Side-chain swaps in a minibinder against type-5 uracil-DNA glycosylase

The target is type-5 uracil-DNA glycosylase, a DNA repair enzyme. Its binding site for the minibinder spans helices and loops, mixing exposed hydrophobic side chains with polar and charged ones.

Target sequence: MVVAQATGAASLTALDARVADCFACPRLVAWRTDIAVTRRASFRDQEYWGRPVPGFGPADAEIAILGLAPAAHGGNRTGRIFTGDRSGDVLFAALHRAGLANQPTSVAADDGLALRHTRVFSAVRCAPPDNKPLPEERDTCAPWFRRELELVRPTLRVVVALGAFAWAAWWPAMIAAYGVRPPVPRPKFGHGAQVSVPGAPVLLGCFHVSQQNTFTGRLTPPMLDDVFGRAKALAGLA

Starting binder, 81 residues: NKEKIRKVVKKINKVEDKKEDIQKKLFAEFQKIKKKLKKSGNGDEELKKELEKMLAKIDKFEEKTEEIIEKLSKEHAKLIQ

Backbone model:
Amino acid sequence: MVVAQATGAASLTALDARVADCFACPRLVAWRTDIAVTRRASFRDQEYWGRPVPGFGPADAEIAILGLAPAAHGGNRTGRIFTGDRSGDVLFAALHRAGLANQPTSVAADDGLALRHTRVFSAVRCAPPDNKPLPEERDTCAPWFRRELELVRPTLRVVVALGAFAWAAWWPAMIAAYGVRPPVPRPKFGHGAQVSVPGAPVLLGCFHVSQQNTFTGRLTPPMLDDVFGRAKALAGLA
Amino acid sequence: NKEKIRKVVKKINKVEDKKEDIQKKLFAEFQKIKKKLKKSGNGDEELKKELEKMLAKIDKFEEKTEEIIEKLSKEHAKLIQ
């Protein structure tokens, strides 16, 4: 069971290994596997990961970058969250400019990329059809998300939610991992929105790094730099 | 049943490929209009309206594509039951 497997993980290394072997959501198992077997034409010569995608970054991170779920041909292909698609290219370049990554590029799980002060993970660990996990799949996956938060809790100060769905996914996880209640009514997502709840990390909203947002200029490199600069300041790093 | 599953996944991948190609063209046109507006000092009301129409077109294309992918994803879900 996911609860027992997650709770039994005493470290992020153990958690990551256990997450990677999860098959609790039949629809997601089928989807991530079928994508990995079929492959996109541009990636037909590559071996896909096709498994749940663990978090990435140090166990003593002060900042978490929270996404909703891995991309079918990004993290589901490469085995590292946000790695292998244009959203990841934008994200990791910005992390590098902020001094939170050792290099600006992210192309493969073994490309030498290392994060400082920052861990990246998603609320749901399997790539879903249409980038949309079902509510019951979010609930089933929640023990993995909760356990990761518990393991980084001693150092974690700030969570940057990438997009409205990641923002919405934060609240149940905060309740579970920190035992505190969200504000009522729940704060609306917005780029740069900041919510402090005593006893929990500060939540900071950021537009998703999607191609649509970055190409239209809804999300720009200076806007990302501002968010990560604020995250560093809130975490006591600047 | 396995062959039908593979065909649906390939169709989804092709829809996503086509989406990316069309989005690239739409984004390029959006950037052209944005560049013209900047050259005008950001005061040209006709260019502002054209930019807003282009954003609406980009958003509508995304919504239409999502509907197609959602329908195909439901077909995939039926095949794996």

Binder helix 1 runs from target Trp31, Ile35 and Thr38, past Arg40, to Phe215 and Thr216. Helix 2 returns past target Gln212 and Asp130 to Ala30. Nothing here is measured in an experiment; all structures and binding effects are computed. Each round alters the template, meaning the best design so far, and is compared with it.

Round 1. The Glu16→Arg/Phe30→Gln variant's engagement with the target is predicted to fade sharply. On binder helix 1, Glu16 grazes target Arg40 and Phe30 rests against target Thr216. The variant cannot be placed reliably. Repulsion between arginines or loss of aromatic packing could be responsible, but the two are not separated. The starting design remains the template.

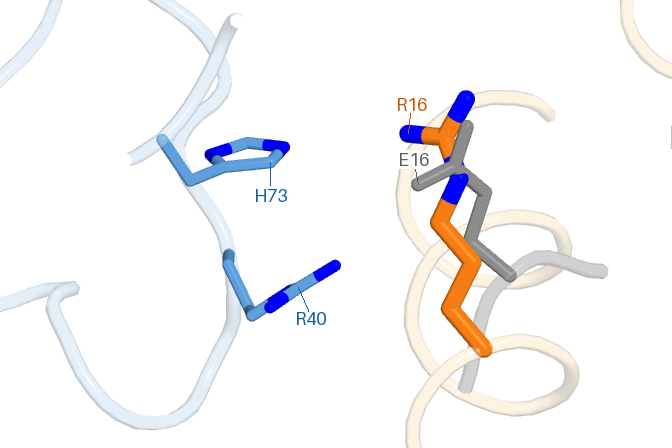
Glu16→Arg near target Arg40 and His73, with the old side chain gray, the new one orange and target residues blue. These views use one predicted model apiece and draw its polar contacts as dashes; the description keeps to bonds found in a majority of the models.

Round 2. His76→Tyr on the binder sends predicted binding far above the template's. This helix 2 histidine lies against target Ala30 and Trp31 and hydrogen-bonds to Asp34. Tyrosine keeps that bond, adds hydrogen bonds to the backbone of Ala30 and Trp31, and packs against Trp31, Asp34 and Pro129. Its longer reach and hydroxyl appear to suit the site, although binder Ile5 and Phe27 each lose some packing. The variant becomes the template.

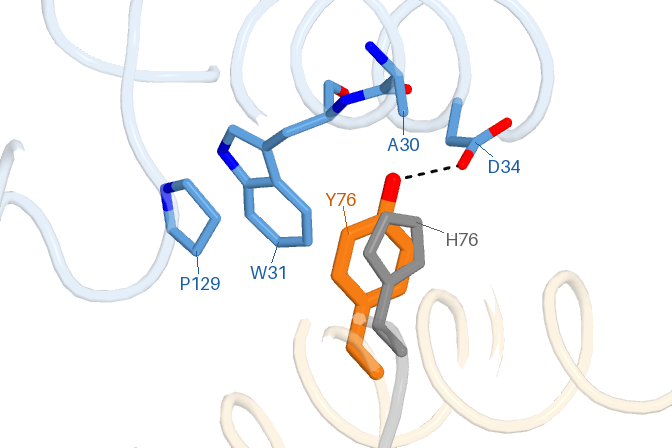
His76→Tyr among target Ala30, Trp31, Asp34 and Pro129.

Round 3. With Val9→Thr/Glu70→Ser in place, the binder is expected to bind worse. Threonine on helix 1 keeps valine's contacts with target Asp34, Ile35 and Thr38, while position 70 on helix 2 still only brushes target Asp130. Binder Asp17 loses its packing against target Arg40. Putting a hydroxyl into a largely nonpolar contact may be costly, though neither swap is isolated. Both are dropped.

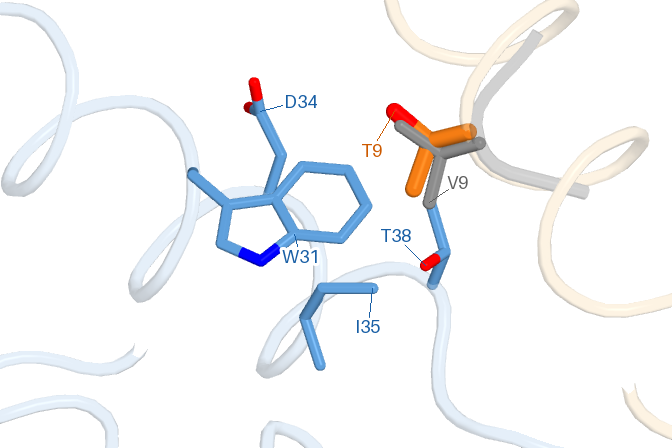
Val9→Thr beside target Trp31, Asp34, Ile35 and Thr38.

Round 4. Upon Leu55→Ser/Glu70→Phe, the complex is predicted to form less readily. Leu55 on binder helix 2 leans on target Thr216, whereas the short, polar serine makes no lasting contact. Phe70, like the glutamate, hardly reaches target Asp130. Lost leucine packing without compensation is a plausible cause, and the template stands.

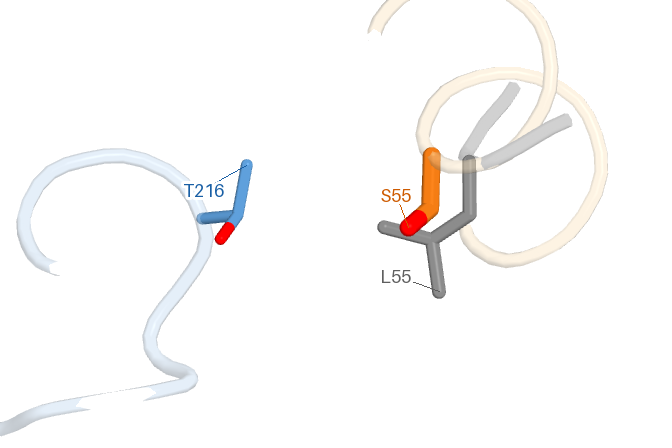
Leu55→Ser next to target Thr216.

Round 5. Predicted affinity for Asn13→Leu/Glu20→Ser is essentially unaltered. On binder helix 1, position 13 trades hydrogen bonds to target His73 and the Arg39 backbone for packing against Ile35 and Thr38. Position 20 loses its salt bridge to target Arg40, while binder Glu16 gains a hydrogen bond to target His73. Gains and losses may cancel. Neither swap is kept.

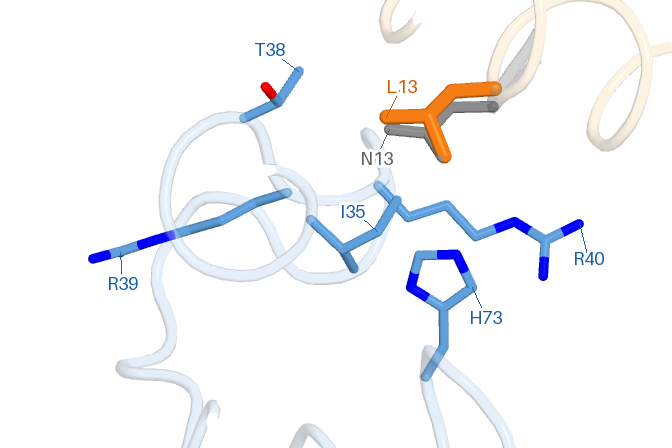
Asn13→Leu with target Ile35, Thr38, Arg39, Arg40 and His73.

Round 6. The Val9→Arg variant's modelled engagement falls steeply. Valine nestles against target Asp34, Ile35 and Thr38, and with arginine no dependable arrangement emerges. A long, charged side chain probably fits poorly where these helices meet, even with an aspartate nearby. Val9 stays.

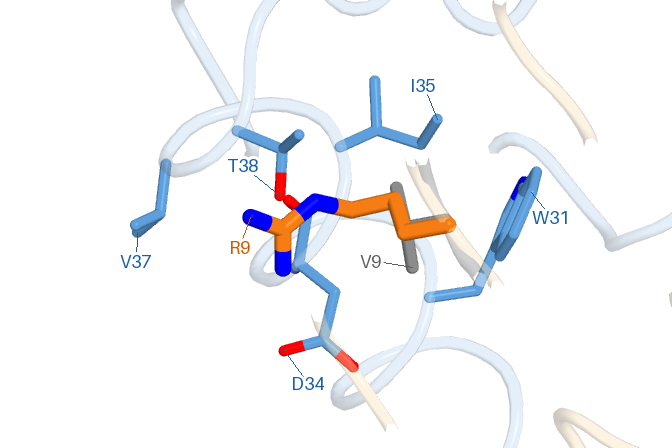
Val9→Arg laid onto the earlier design's pose, beside target Trp31, Asp34, Ile35, Val37 and Thr38.

Round 7. Tyr76→Phe/Ile80→Asp on the binder takes computed binding far below the template's. Near the end of helix 2, Tyr76 hydrogen-bonds to target Ala30, Trp31 and Asp34, and Ile80 covers target Arg27 and Ala30. The variant's placement is uncertain. Phenylalanine lacks the bonding hydroxyl and aspartate lacks isoleucine's nonpolar surface, so either could contribute. The pair is discarded.

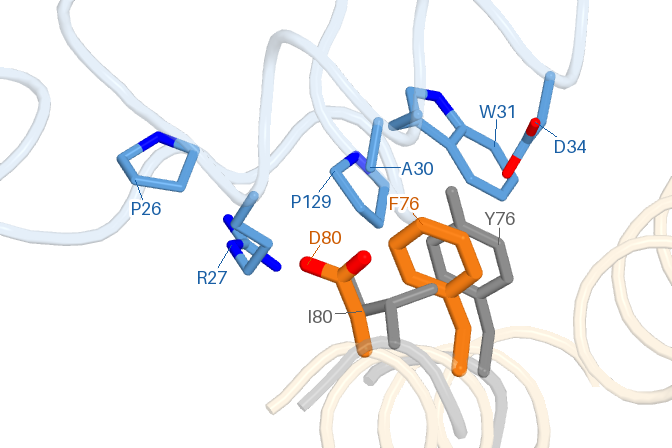
Tyr76→Phe/Ile80→Asp with target Pro26, Arg27, Ala30, Trp31, Asp34 and Pro129.

Round 8. With Glu62→Asp in place, the binder is expected to bind about as well. On helix 2, glutamate skims target Gln212 and aspartate packs against it, while binder Asp17 loses packing with target Arg40. Shortening the acid seems to offer no net benefit, and the template is unchanged.

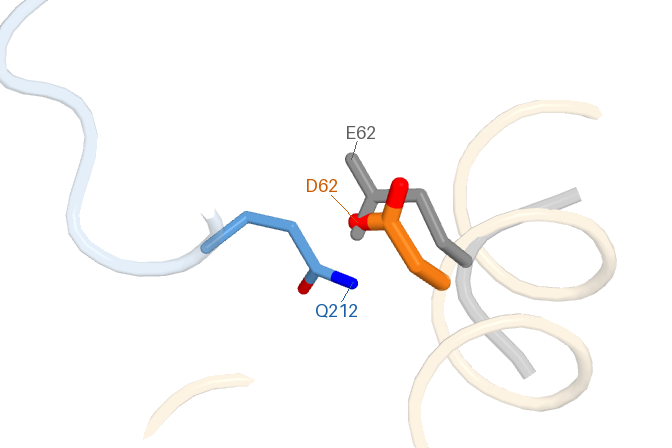
Glu62→Asp beside target Gln212.

Round 9. Upon Phe30→His, the modelled complex forms about as readily. Phenylalanine's packing against target Thr216 gives way to a faint contact with target Phe215. This suggests the original contact is dispensable, at least when another ring occupies the position. The swap is not adopted.

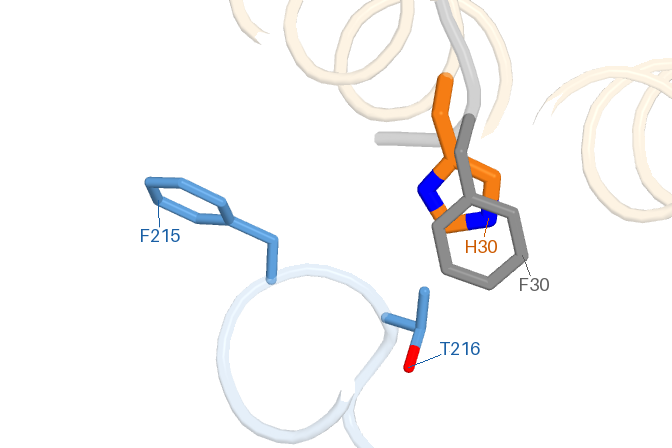
Phe30→His near target Phe215 and Thr216.

Round 10. Predicted affinity for Ser73→Pro is severely compromised. Serine lies at the fringe of target Pro129 and Asp130, and the variant has no trustworthy bound structure. With so little contact to lose, the likelier cause is distortion of binder helix 2, since proline cannot donate a backbone hydrogen bond. Ser73 is retained.

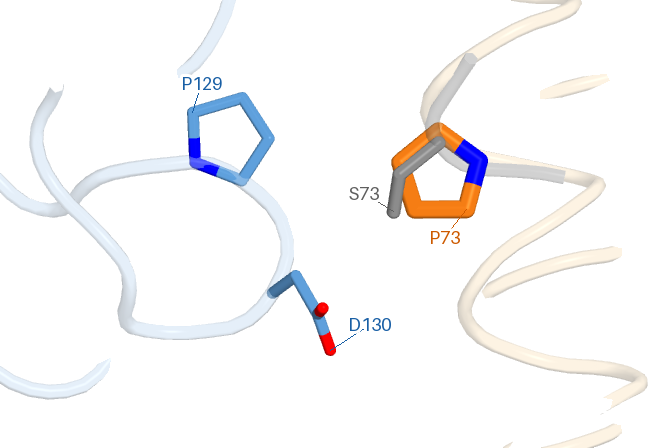
Ser73→Pro near target Pro129 and Asp130.

Round 11. The Lys10→Gln variant's engagement is predicted to hold steady. Both side chains reach from helix 1 to lie against target Thr38, suggesting that the contact relies on their methylene groups more than on charge. The template keeps lysine.

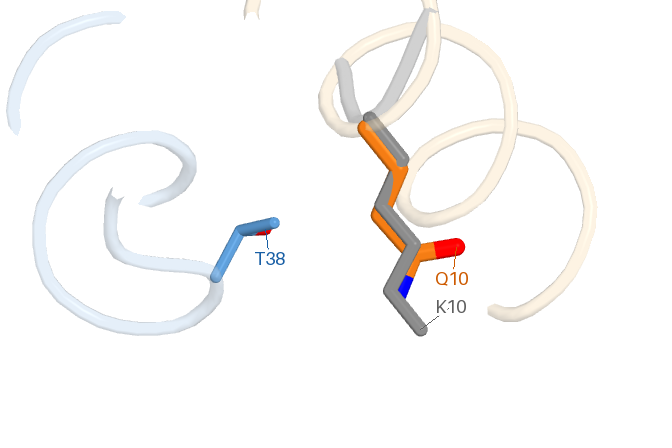
Lys10→Gln next to target Thr38.

Round 12. Val9→Arg/Glu70→Gln on the binder brings predicted binding far down. In the template, Val9 sits against target Asp34, Ile35 and Thr38, and Glu70 scarcely meets target Asp130. The variant's contacts cannot be assigned. Arginine alone has a similar effect in round 6, so it probably dominates here. Neither swap carries forward.

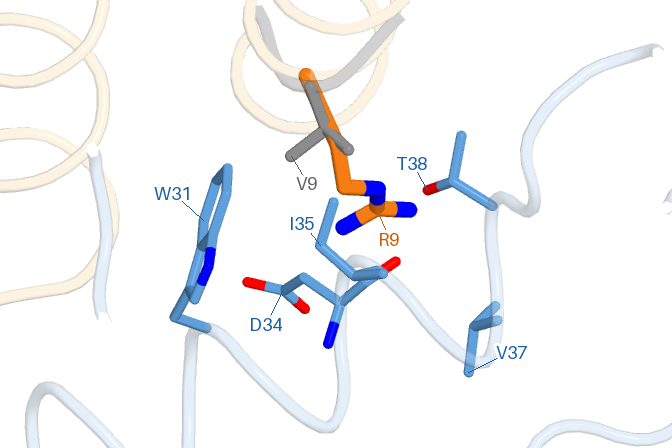
Val9→Arg overlaid on the earlier design's pose, with target Trp31, Asp34, Ile35, Val37 and Thr38.

Round 13. With Glu20→Pro/Glu62→Val in place, the binder is expected to bind far worse. Glu20 pairs with target Arg40 and Glu62 lightly touches target Gln212, but the variant finds no convincing fit. Proline removes the charge and may kink helix 1, while valine is a weaker helix former than glutamate. Their shares are unknown, and both are dropped.

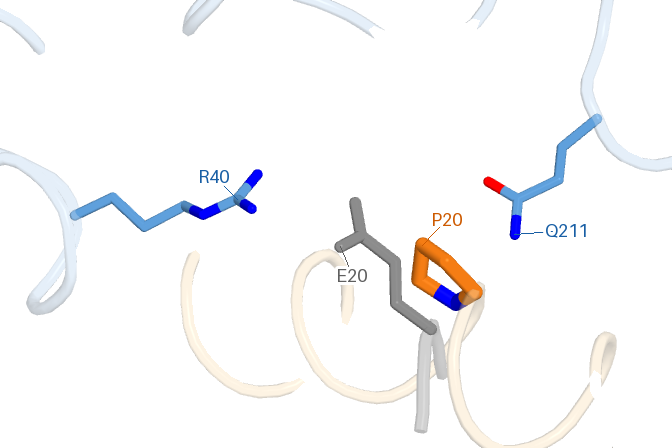
Glu20→Pro with target Arg40 and Gln211.

Round 14. Upon Glu20→Asp/Glu62→Phe, the complex is predicted to form more readily. The shorter Asp20 preserves the salt bridge to target Arg40, and Phe62 turns a marginal contact with target Gln212 into packing. The ring may offer that glutamine a broader surface, and aspartate has less flexibility to lose, but neither swap can be credited alone. Although binder Glu70 now sits near the like charge of target Asp130, the variant becomes the template.

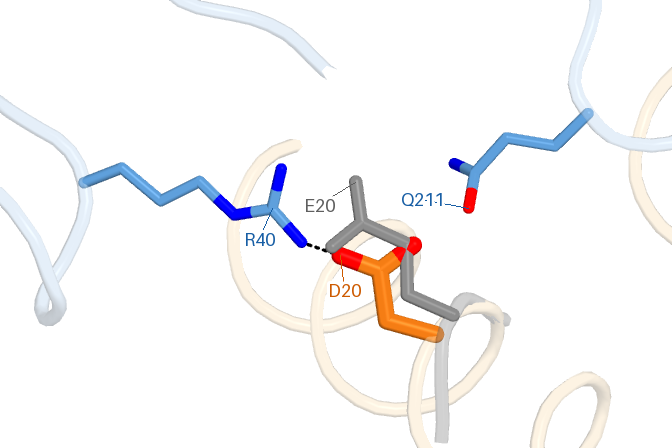
Glu20→Asp with target Arg40 and Gln211.

Round 15. Computed affinity for Asn13→Phe/Lys34→Arg is about the same. Phe13 replaces asparagine's hydrogen bonds with packing across target Ile35, Thr38, Arg39, Arg40 and His73, and binder Glu16 again picks up a bond to His73. Further along helix 1, Lys34 has no stable contact and arginine only skirts target Phe215, Thr216 and Gly217. Packing apparently substitutes for polar bonding without surpassing it. The template stands.

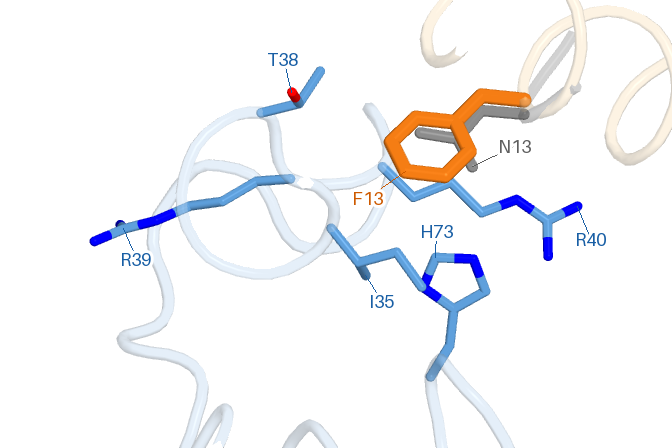
Asn13→Phe among target Ile35, Thr38, Arg39, Arg40 and His73.

Round 16. The Asp20→Asn variant's predicted engagement fades greatly. Asparagine is similar in size but cannot form aspartate's salt bridge to target Arg40, and no reliable complex results. Charge therefore seems important in this template. Yet serine is tolerated here in round 5, perhaps helped by the accompanying swap; the contacts do not settle the difference. Asp20 stays.

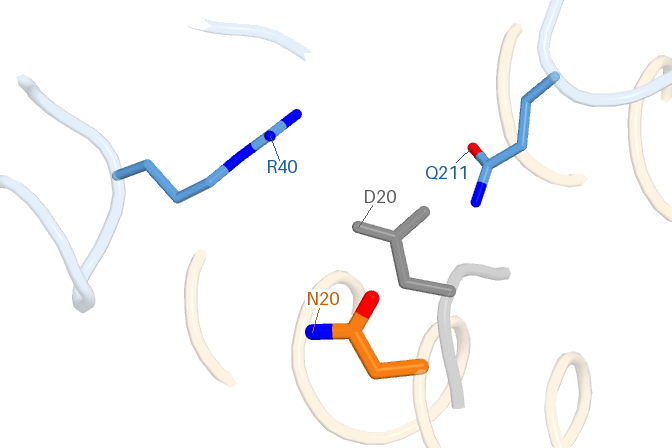
Asp20→Asn with target Arg40 and Gln211.

The best design overall comes from round 14 and carries Glu20→Asp/Glu62→Phe/His76→Tyr. It is predicted to bind far better than the starting design, with a confidently modelled interface.

Final sequence: NKEKIRKVVKKINKVEDKKDDIQKKLFAEFQKIKKKLKKSGNGDEELKKELEKMLAKIDKFFEKTEEIIEKLSKEYAKLIQ

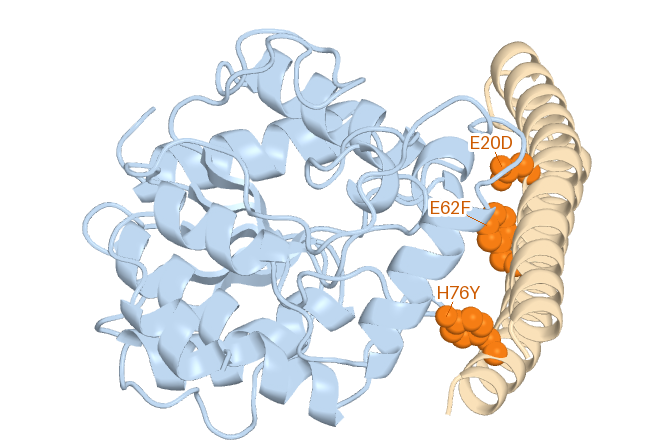
The whole final complex, with the target pale blue, the binder pale orange and side chains that differ from the start as orange spheres.

The predictions most clearly favor tyrosine at binder position 76, where it combines ring packing with hydrogen bonds around target Ala30, Trp31 and Asp34. They also favor a compact hydrophobic residue at 9 against target Ile35 and Thr38, and the pairing of a short acid at 20, facing target Arg40, with an aromatic ring at 62, facing target Gln212. Hydrophobic residues at 55 and 80 appear worth keeping, though that evidence comes from paired swaps.

Binder positions 10, 13 and 30 allow some latitude, with 13 accepting either hydrogen bonding or nonpolar packing. The predictions argue against arginine at 9, neutralizing Asp20 on its own, and proline within either helix.